User: The target is an HTH merR-type domain-containing protein from Eubacteriales, possibly just one domain of it: MNREEIILRYQLSEDLLDAYLALGFQENNREDLELWMTLKQIGFDQNEMKTYMLLSKQAERTQGCRLKMLQKQRVKLLDEIHRGQACLDKVDYLKHMLQKERQLG

The starting antibody Fv is: VH: QVQLVESGGGVVQPGRSLRLSCAASGFTFSKYEMHWVRQAPGKGLEWVALISANARQKYYADSVKGRFTISRDNSKNTVYLQVNTLRAEDTALYYCARVLGPYGTMTDLALAYWGQGTLVTVSS VL: QSVLTQPPSVSAAPGQMVTISCSGSSSILGNLGVSWYQHLPGTAPKLLIYDDDKRPSGIPDRFSGSKSGTSVTLGITGLQTGDEADYYCGTDDVGRPTWVFGGGTKLTVL

Structure prediction before any mutation:
């Protein structure tokens, strides 16, 4: 695949593809590209993505470090879910107050 | 209790070799990455080498790459450092260190347990 | 490529507080934890702090760690004469991969 095809297939920005290549990873490695995109999708910033990829090259030695990075991200995502739920509660309250206002008034 | 005991240091001439050993006890040795760290007189700590728990991964500081070889024998609970082509700047107290937790856990790579060191002096 | 920079020395009186900084590039200090080591004369180095701010069992809470971006700090409160030692930050440099230490900071308790 050429550069344009990779960008379209994996929905990468040019900056993200350049960062991936600068680490020494190959354009034709589907497994590595899919990992790179998954790290982006779960909310890693670019430095976290680079760190995780470099750790993965060290095989089992860094499994514990990679698990810790993923657990930290899991906690962040759970916090975002809880905040979203709190915001939904506030939306529902305001909708209820509007409905009550129409009925009484 | 975790115990690490280094040995094999001594006074040697430049260009010679030594084999340093670190005998481990009080933990499941085969589950832990091991390191060598040295301190030259009047200097700070310098990381030298590491070997993963299963010995498949070995890494070295640039200052020793090509001259030093780390190895381990999990049946003897011992990690080794073969130090070849010794130079005056290799004079140091050599420490063996173990990482905080066993491989495959959500632990840190910090160097939690250390031996007392073995002295290598390279002198003509 | 990665270098961890520490001040060469710090000093304070018994009972006071000091901080020791450790700085480096984001590529080394980014996502892996920083650890701190105390090296008392004539003894083996001792782990004080791991994963930026966690204390191993047996380390008193007057030792603390923090990390903000690429700025990493060891704090020591209630200084005692026995705290006079060399202090090192360290981390795994994932790019090489090598372990790296800072140059060390000599703490003098006056």
């Amino acid at each position: 695949m050429n550069r344009e095809e990779i960008i379209l297939r994996y929905q990468l920005s040019e900056d993200l593809l350049d960062a991936y290549l600068a680490l020494g990873f190959q354009e034709n490695n589907r497994e590595d590209l899919e990992l790179w995109m998954t790290l982006k999708q779960i909310g890693f910033d670019q430095n976290e993505m680079k760190t995780y990829m470099l750790l993965s090259k060290q095989a089992e030695r860094t499994q514990g470090c990679r698990l810790k990075m993923l657990q930290k991200q899991r906690v962040k995502l759970l916090d975002e879910i809880h905040r979203g739920q709190a915001c939904l509660d506030k939306v529902d309250y305001l909708k209820h107050m509007l409905q009550k206002e129409r009925q009484l008034g | 209790q975790v115990q690490l005991v280094e040995s094999g240091g001594g006074v040697v001439q430049p260009g010679r070799s030594l084999r340093l050993s670190c005998a481990a006890s009080g933990f499941t040795f085969s589950k832990y990455e091991m390191h060598w760290v040295r301190q030259a007189p009047g200097k700070g700590l310098e990381w030298v080498a590491l070997i993963s728990a299963n010995a498949r991964q070995k890494y070295y500081a640039d200052s020793v790459k090509g001259r030093f070889t780390i190895s381990r024998d999990n049946s003897k609970n011992t990690v080794y450092l073969q130090v070849n082509t010794l130079r005056a700047e290799d004079t140091a107290l050599y420490y063996c260190a173990r990482v905080l937790g066993p491989y495959g856990t959500m632990t840190d790579l910090a160097l939690a347990y250390w031996g007392q060191g073995t002295l290598v002096t390279v002198s003509s | 490529q990665s270098v961890l920079t520490q001040p060469p020395s710090v000093s304070a009186a018994p009972g006071q507080m000091v901080t020791i900084s450790c700085s480096g590039s984001s590529s080394i200090l980014g996502n892996l934890g920083v650890s701190w080591y105390q090296h008392l004369p004539g003894t083996a180095p001792k782990l004080l702090i791991y994963d930026d701010d966690k204390r191993p069992s047996g380390i008193p809470d007057r030792f603390s760690g923090s990390k903000s971006g690429t700025s990493v700090t060891l704090g020591i409160t209630g200084l005692q004469t026995g705290d006079e030692a060399d202090y090192y930050c360290g981390t795994d440099d994932v790019g090489r991969p090598t372990w790296v230490f800072g140059g060390g900071t000599k703490l003098t308790v006056l």

How does it sit?

Model: It lies against a mostly helical patch. Heavy E33 and light D92 form salt bridges with target R61, while heavy D108 and light D51 pair with target K68. Light L32 and V94 cover the target leucines L54 and L55.

Numbering is sequential along each chain, and residues without a heavy or light label are the target's. All structures and binding effects here are predicted, not measured.

User: What does heavy Y103Q + light I28H do?

Model: Heavy Y103 only grazes E60, and light I28 has no steady contact. Predicted binding is improved, making this the parent sequence. Heavy Q103 rests against R61 and heavy Q57 gains a hydrogen bond to E60, perhaps because the slimmer glutamine lets the loops settle. Light H28 makes no steady contact.

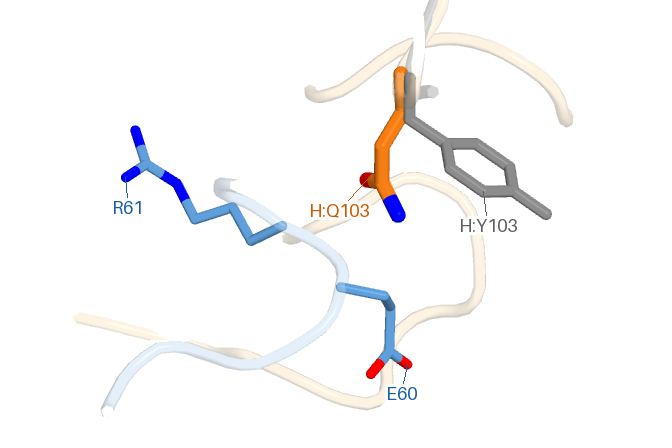
Heavy Y103Q near target E60 and R61, with the old side chain gray, the new orange and target residues blue. The close-ups each come from a single predicted structure, whose polar contacts are dashed; a bond that most other predictions lack is treated as absent in the text.

User: And heavy Y59F + heavy T105I + light V94I?

Model: Heavy Y59 contacts Q58 and R61, heavy T105 brushes G64, and light V94 covers T51, L54 and L55. The mutant is predicted to bind much worse. Heavy F59 loses Q58, light I94 loses L55, and heavy Q57 releases E60, so even conservative replacements seem to disturb the fit.

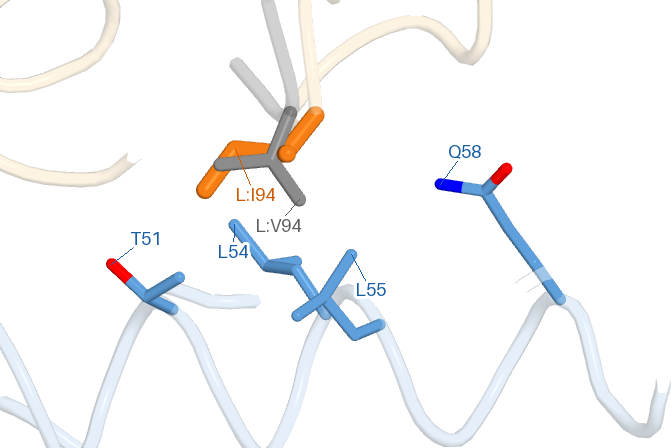
Light V94I with target T51, L54, L55 and Q58.

User: What about heavy N54S + light G30R + light V94P?

Model: Heavy N54 hydrogen-bonds to E60, light G30 has no steady partner, and light V94 lies against T51 and the leucines. Predicted affinity is higher, and this becomes the parent sequence. Heavy S54 keeps the bond, light P94 keeps both leucines, and light S27 gains hydrogen bonds to N47, which light R30 skims. Proline may help by stiffening its loop.

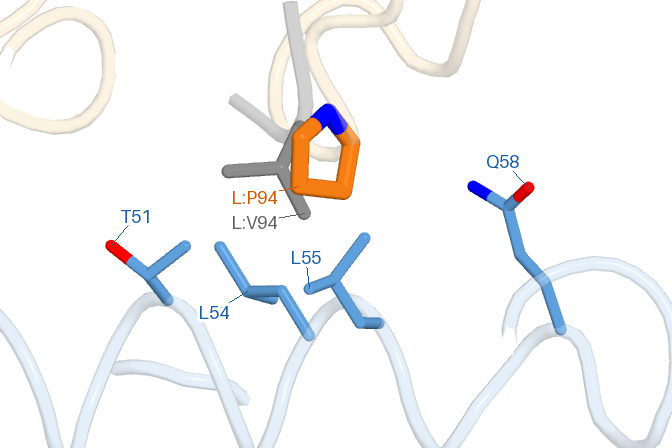
Light V94P beside target T51, L54, L55 and Q58.

User: Heavy Y59I + light R30Y?

Model: Heavy Y59 spans Q58 and R61, while light R30 hardly reaches N47. Predicted binding is reduced. Heavy I59 retains only Q58, light Y30 finds no partner, and nearby light H28 loses contacts it has in the parent with K50 and T51. Isoleucine may be too short to span both residues.

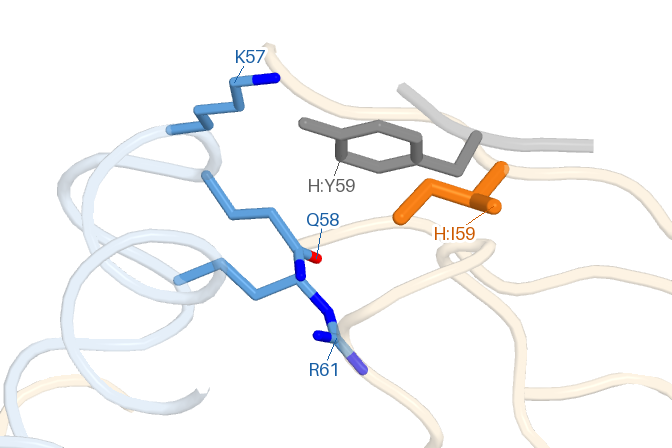
Heavy Y59I with target K57, Q58 and R61.

User: How does heavy Q57E + heavy L109Q + light P97R fare?

Model: Heavy Q57 hydrogen-bonds to E60, heavy L109 touches C65, and the light P97 backbone bonds to Q58. The combination is predicted to be neutral, so the parent stays. Heavy E57 bonds to the backbone of A59, E60 and R61, and heavy Q109 to K68, but light R97 loses Q58. Gains and losses may cancel.

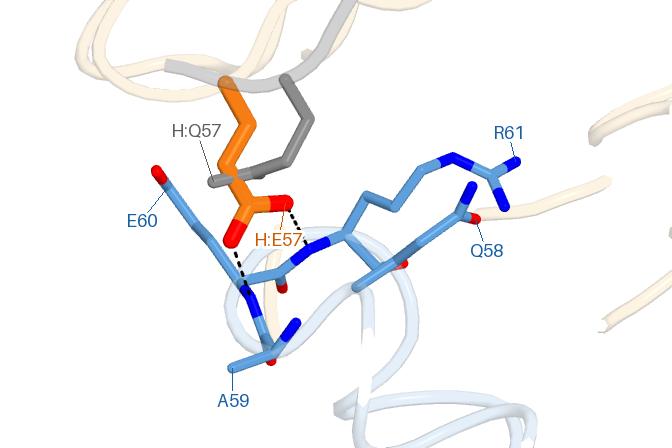
Heavy Q57E with target Q58, A59, E60 and R61.

User: Heavy Y59N + light R30F + light G95K?

Model: Heavy Y59 leans on Q58 and R61; light R30 and G95 graze N47 and L54, respectively. This is expected to be a far weaker binder. Light K95 reaches L54, but light F30 has no steady contact, and heavy N59 scarcely meets either partner, probably for lack of tyrosine's broad ring.

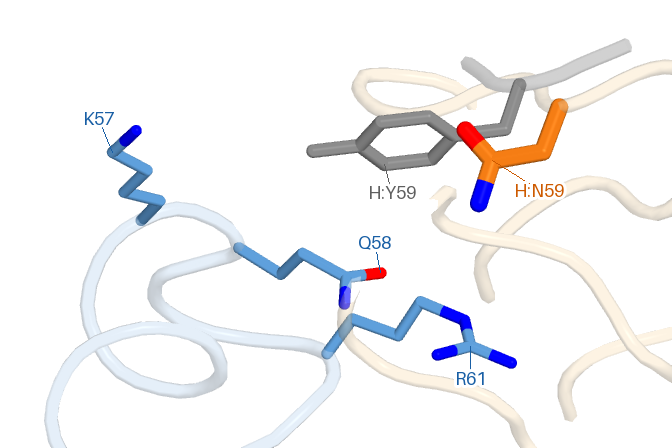
Heavy Y59N beside target K57, Q58 and R61.

User: What happens with heavy Q103S + heavy D108N + light P94Y?

Model: Heavy Q103 bonds to the E60 backbone, heavy D108 pairs with K68, and light P94 covers the leucines. Predicted affinity is much lower. The modelled placement is too uncertain to read contacts from, though removing a charge that complements K68 is one plausible cause.

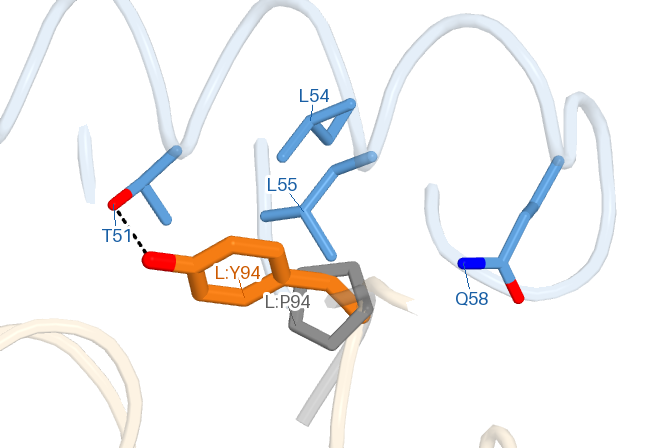
Light P94Y with target T51, L54, L55 and Q58.

User: And heavy E33Q + light R30D + light P97Y?

Model: Heavy E33 forms a salt bridge with R61, light R30 skims N47, and light P97 bonds to Q58. The mutant is predicted to bind worse. Light Y97 gains K57, but heavy Q33 trades the salt bridge for a hydrogen bond, and light S27 and N31, near light D30, let go of N47. Either loss could matter.

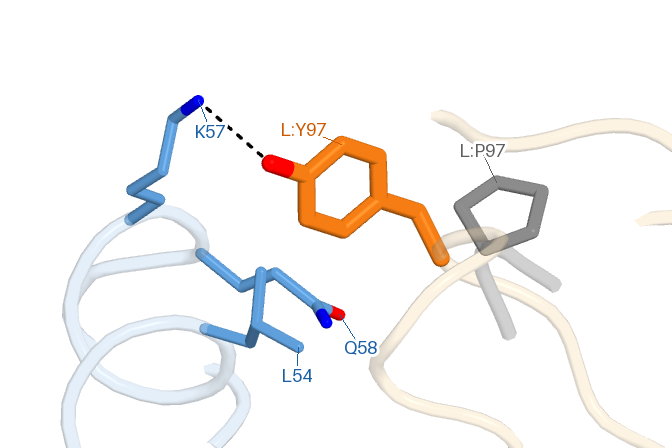
Light P97Y with target L54, K57 and Q58.

User: Heavy Y59D + light D51E + light P94L?

Model: The old residues contact Q58 and R61, K68, and the leucines, respectively. Predicted binding is greatly reduced. Light E51 keeps its salt bridge and light L94 adds T51, but heavy D59 has no steady contact, again suggesting that the tyrosine matters.

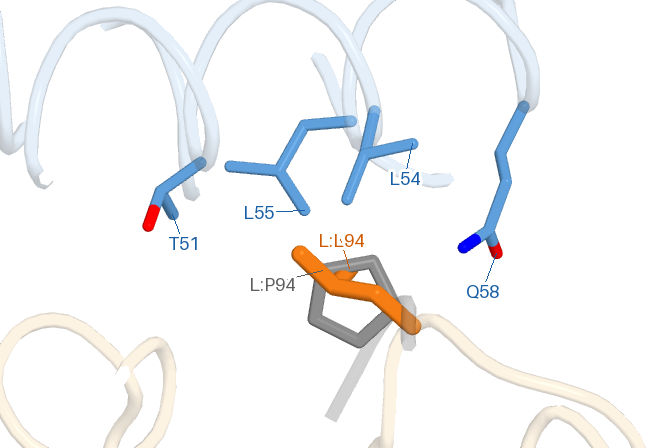
Light P94L near target T51, L54, L55 and Q58.

User: What about heavy Q57E + light G95E + light P97E?

Model: Heavy Q57 bonds to E60, light G95 brushes L54, and light P97 bonds to Q58. The set is predicted to be beneficial and becomes the parent sequence. Despite the like charge of E60, heavy E57 bonds to the backbone from A59 to R61, while heavy S52 and A53 gain bonds to E60. Light E97 touches Q58, and light E95 grazes L54. Since heavy Q57E also appears in a neutral mutant, its companions seem to matter, perhaps by complementing nearby positive charge.

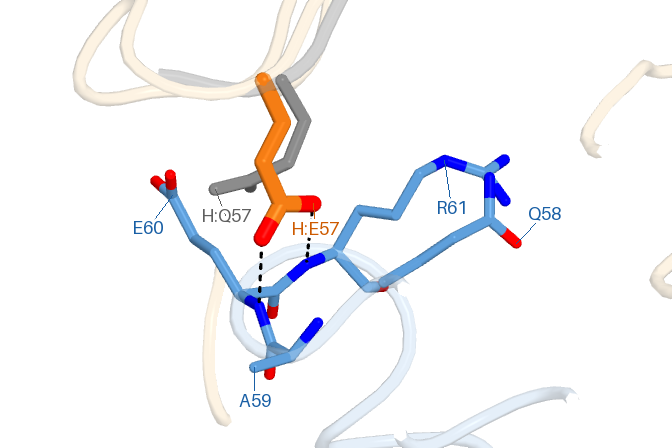
Heavy Q57E beside target Q58, A59, E60 and R61.

User: Heavy L50F + heavy S52Q?

Model: Heavy L50 touches R61, and heavy S52 hydrogen-bonds to E60. Predicted affinity falls sharply. Heavy F50 keeps R61, but heavy Q52, A53 and S54 make no bonds to E60. The added bulk probably pushes this loop away.

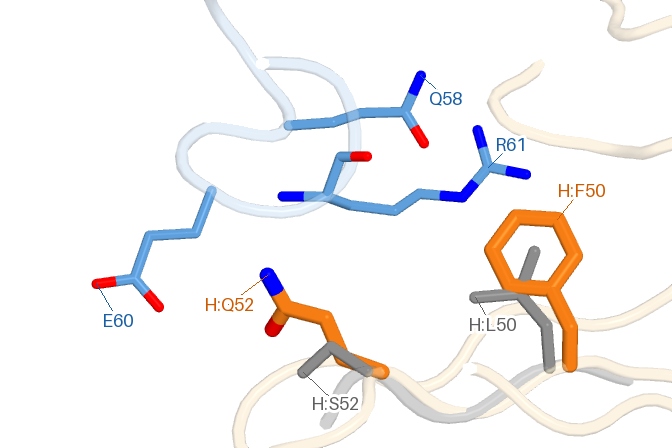
Heavy S52Q + heavy L50F with target Q58, E60 and R61.

User: Heavy T105S + heavy L109T + light G33D?

Model: Heavy T105 skims G64, heavy L109 meets C65, and light G33 has no steady partner. Predicted binding is essentially unchanged, and the parent stays. Heavy T109 only grazes C65. Light D33 gains a salt bridge to K68 as heavy D108 loses its own, apparently an even exchange.

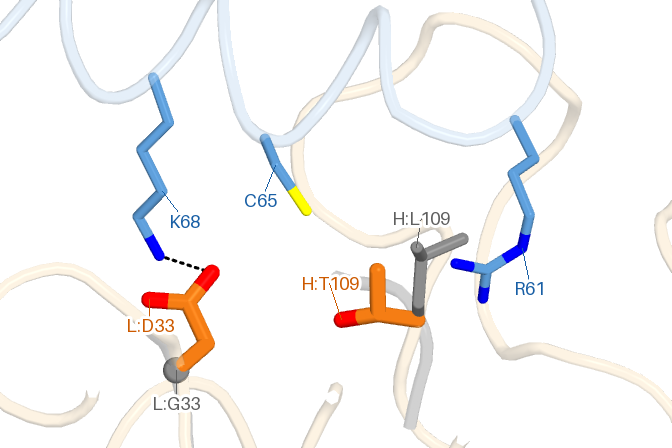
Heavy L109T + light G33D with target R61, C65 and K68.

User: How about heavy L109Y + light S27N + light P94D?

Model: Heavy L109 touches C65, light S27 bonds to N47, and light P94 now only brushes the leucines. A much weaker binder is expected. Heavy Y109 adds a bond to the R61 backbone, but light N27 loses the N47 bond, and light D94 presses a charge against the leucines, which is likely costly.

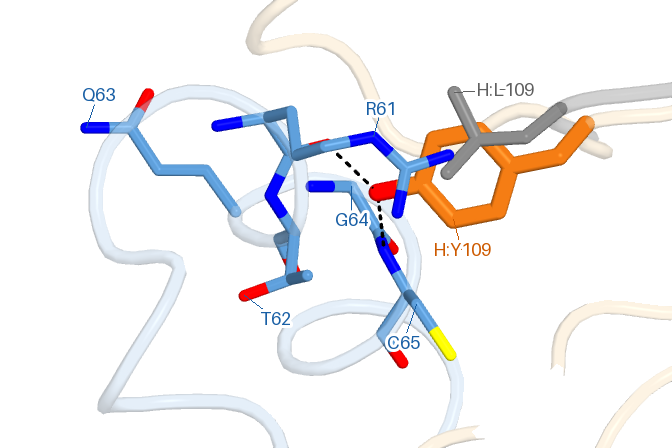
Heavy L109Y with target R61, T62, Q63, G64 and C65.

User: Heavy S54R + heavy D108I + light D51Y?

Model: Heavy S54 bonds to E60, and both aspartates pair with K68. The mutant is predicted to be strongly deleterious. Heavy R54 forms a salt bridge with E60, but heavy S52 and A53 lose their bonds there. Heavy I108 meets R61 and light Y51 meets K68, leaving the lysine without either acid, a likely penalty.

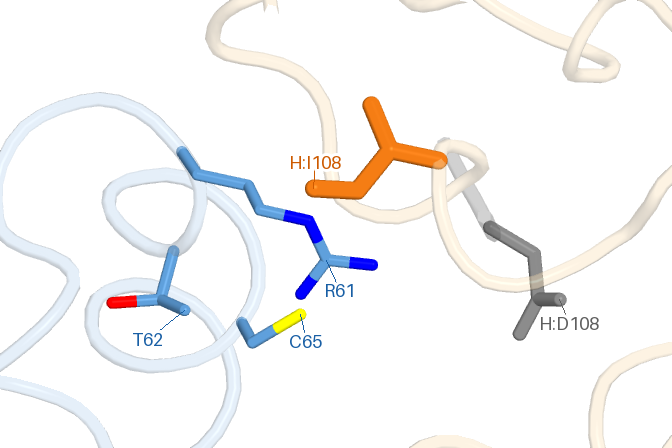
Heavy D108I near target R61, T62 and C65, with the old binder laid onto the new pose.

User: And heavy S52H + light H28T + light D92W?

Model: Heavy S52 bonds to E60, light H28 bonds to T51 and touches K50 and L54, and light D92 pairs with R61. Predicted binding is far worse. Heavy H52 loses E60, light T28 loses steady contact, and light W92 meets Q58 and R61 without a salt bridge. All three losses could contribute.

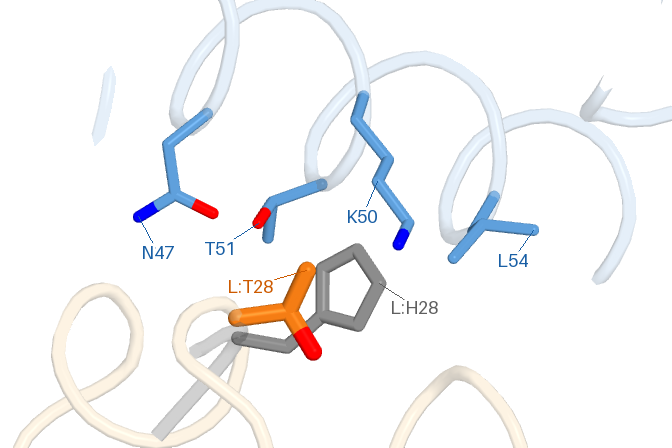
Light H28T with target N47, K50, T51 and L54.

User: Heavy S54T + heavy Q103L + light P94E?

Model: Both heavy residues hydrogen-bond to E60, and light P94 skims the leucines. Predicted affinity is lower. Heavy T54 keeps its bonds, but heavy L103 cannot make glutamine's. Light E94 bonds to T51 as light H28 loses that bond, and its charge may suit the leucines poorly.

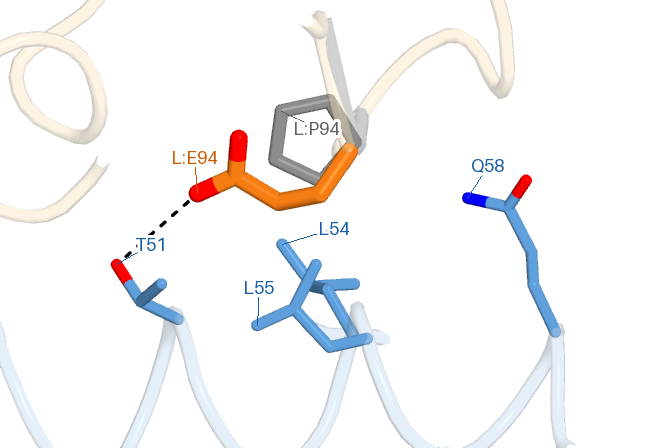
Light P94E beside target T51, L54, L55 and Q58.

User: Heavy A53G + light D51F + light P94V?

Model: The heavy A53 backbone bonds to E60, light D51 pairs with K68, and light P94 grazes the leucines. The mutant is predicted to bind worse. Light V94 covers the leucines more closely, but heavy G53 loses its bond and light F51 touches K68 without balancing its charge, which may outweigh that gain.

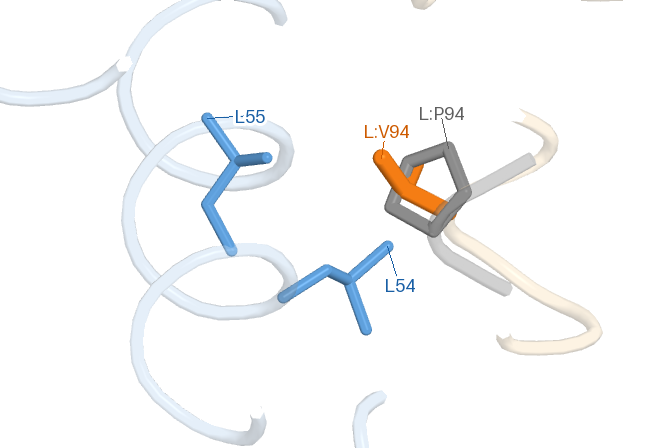
Light P94V with target L54 and L55.

User: Which design is best overall?

Model: The one carrying heavy N54S + Q57E + Y103Q and light I28H + G30R + V94P + G95E + P97E: VH: QVQLVESGGGVVQPGRSLRLSCAASGFTFSKYEMHWVRQAPGKGLEWVALISASAREKYYADSVKGRFTISRDNSKNTVYLQVNTLRAEDTALYYCARVLGPQGTMTDLALAYWGQGTLVTVSS VL: QSVLTQPPSVSAAPGQMVTISCSGSSSHLRNLGVSWYQHLPGTAPKLLIYDDDKRPSGIPDRFSGSKSGTSVTLGITGLQTGDEADYYCGTDDPERETWVFGGGTKLTVL

It is predicted to bind far better than the start, with moderate confidence in the modelled interface.

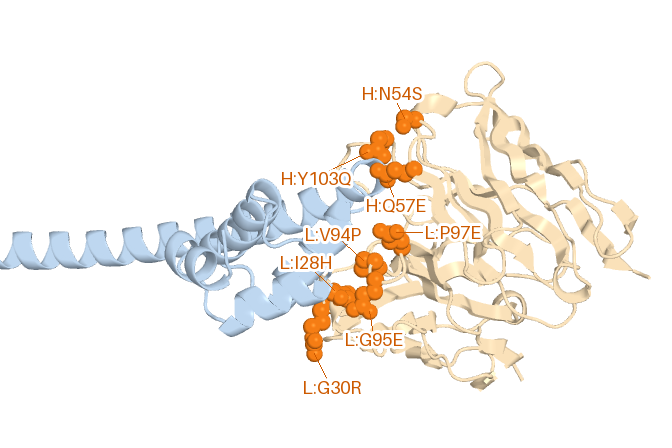
The final complex, with the target pale blue, the binder pale orange and side chains that differ from the start as orange spheres.

User: So what does this target want?

Model: Replacements come in groups, so individual roles are inferred. The predictions favor acids around R61 (heavy E33, light D92) and K68 (heavy D108, light D51). They favor small residues at heavy 52 to 54 and glutamine at heavy 103 to hydrogen-bond with E60, with heavy E57 holding the adjoining backbone. Heavy Y59 spans Q58 and R61, heavy M106 and L109 supply nonpolar contact near L67 and C65, and polar light S27, H28 and N31 engage N47 and T51.

They disfavor bulk at heavy 52 and removal of those acids. Every mutant that replaces heavy Y59 or light P94 is also predicted to bind worse, even when it adds contact with the leucines.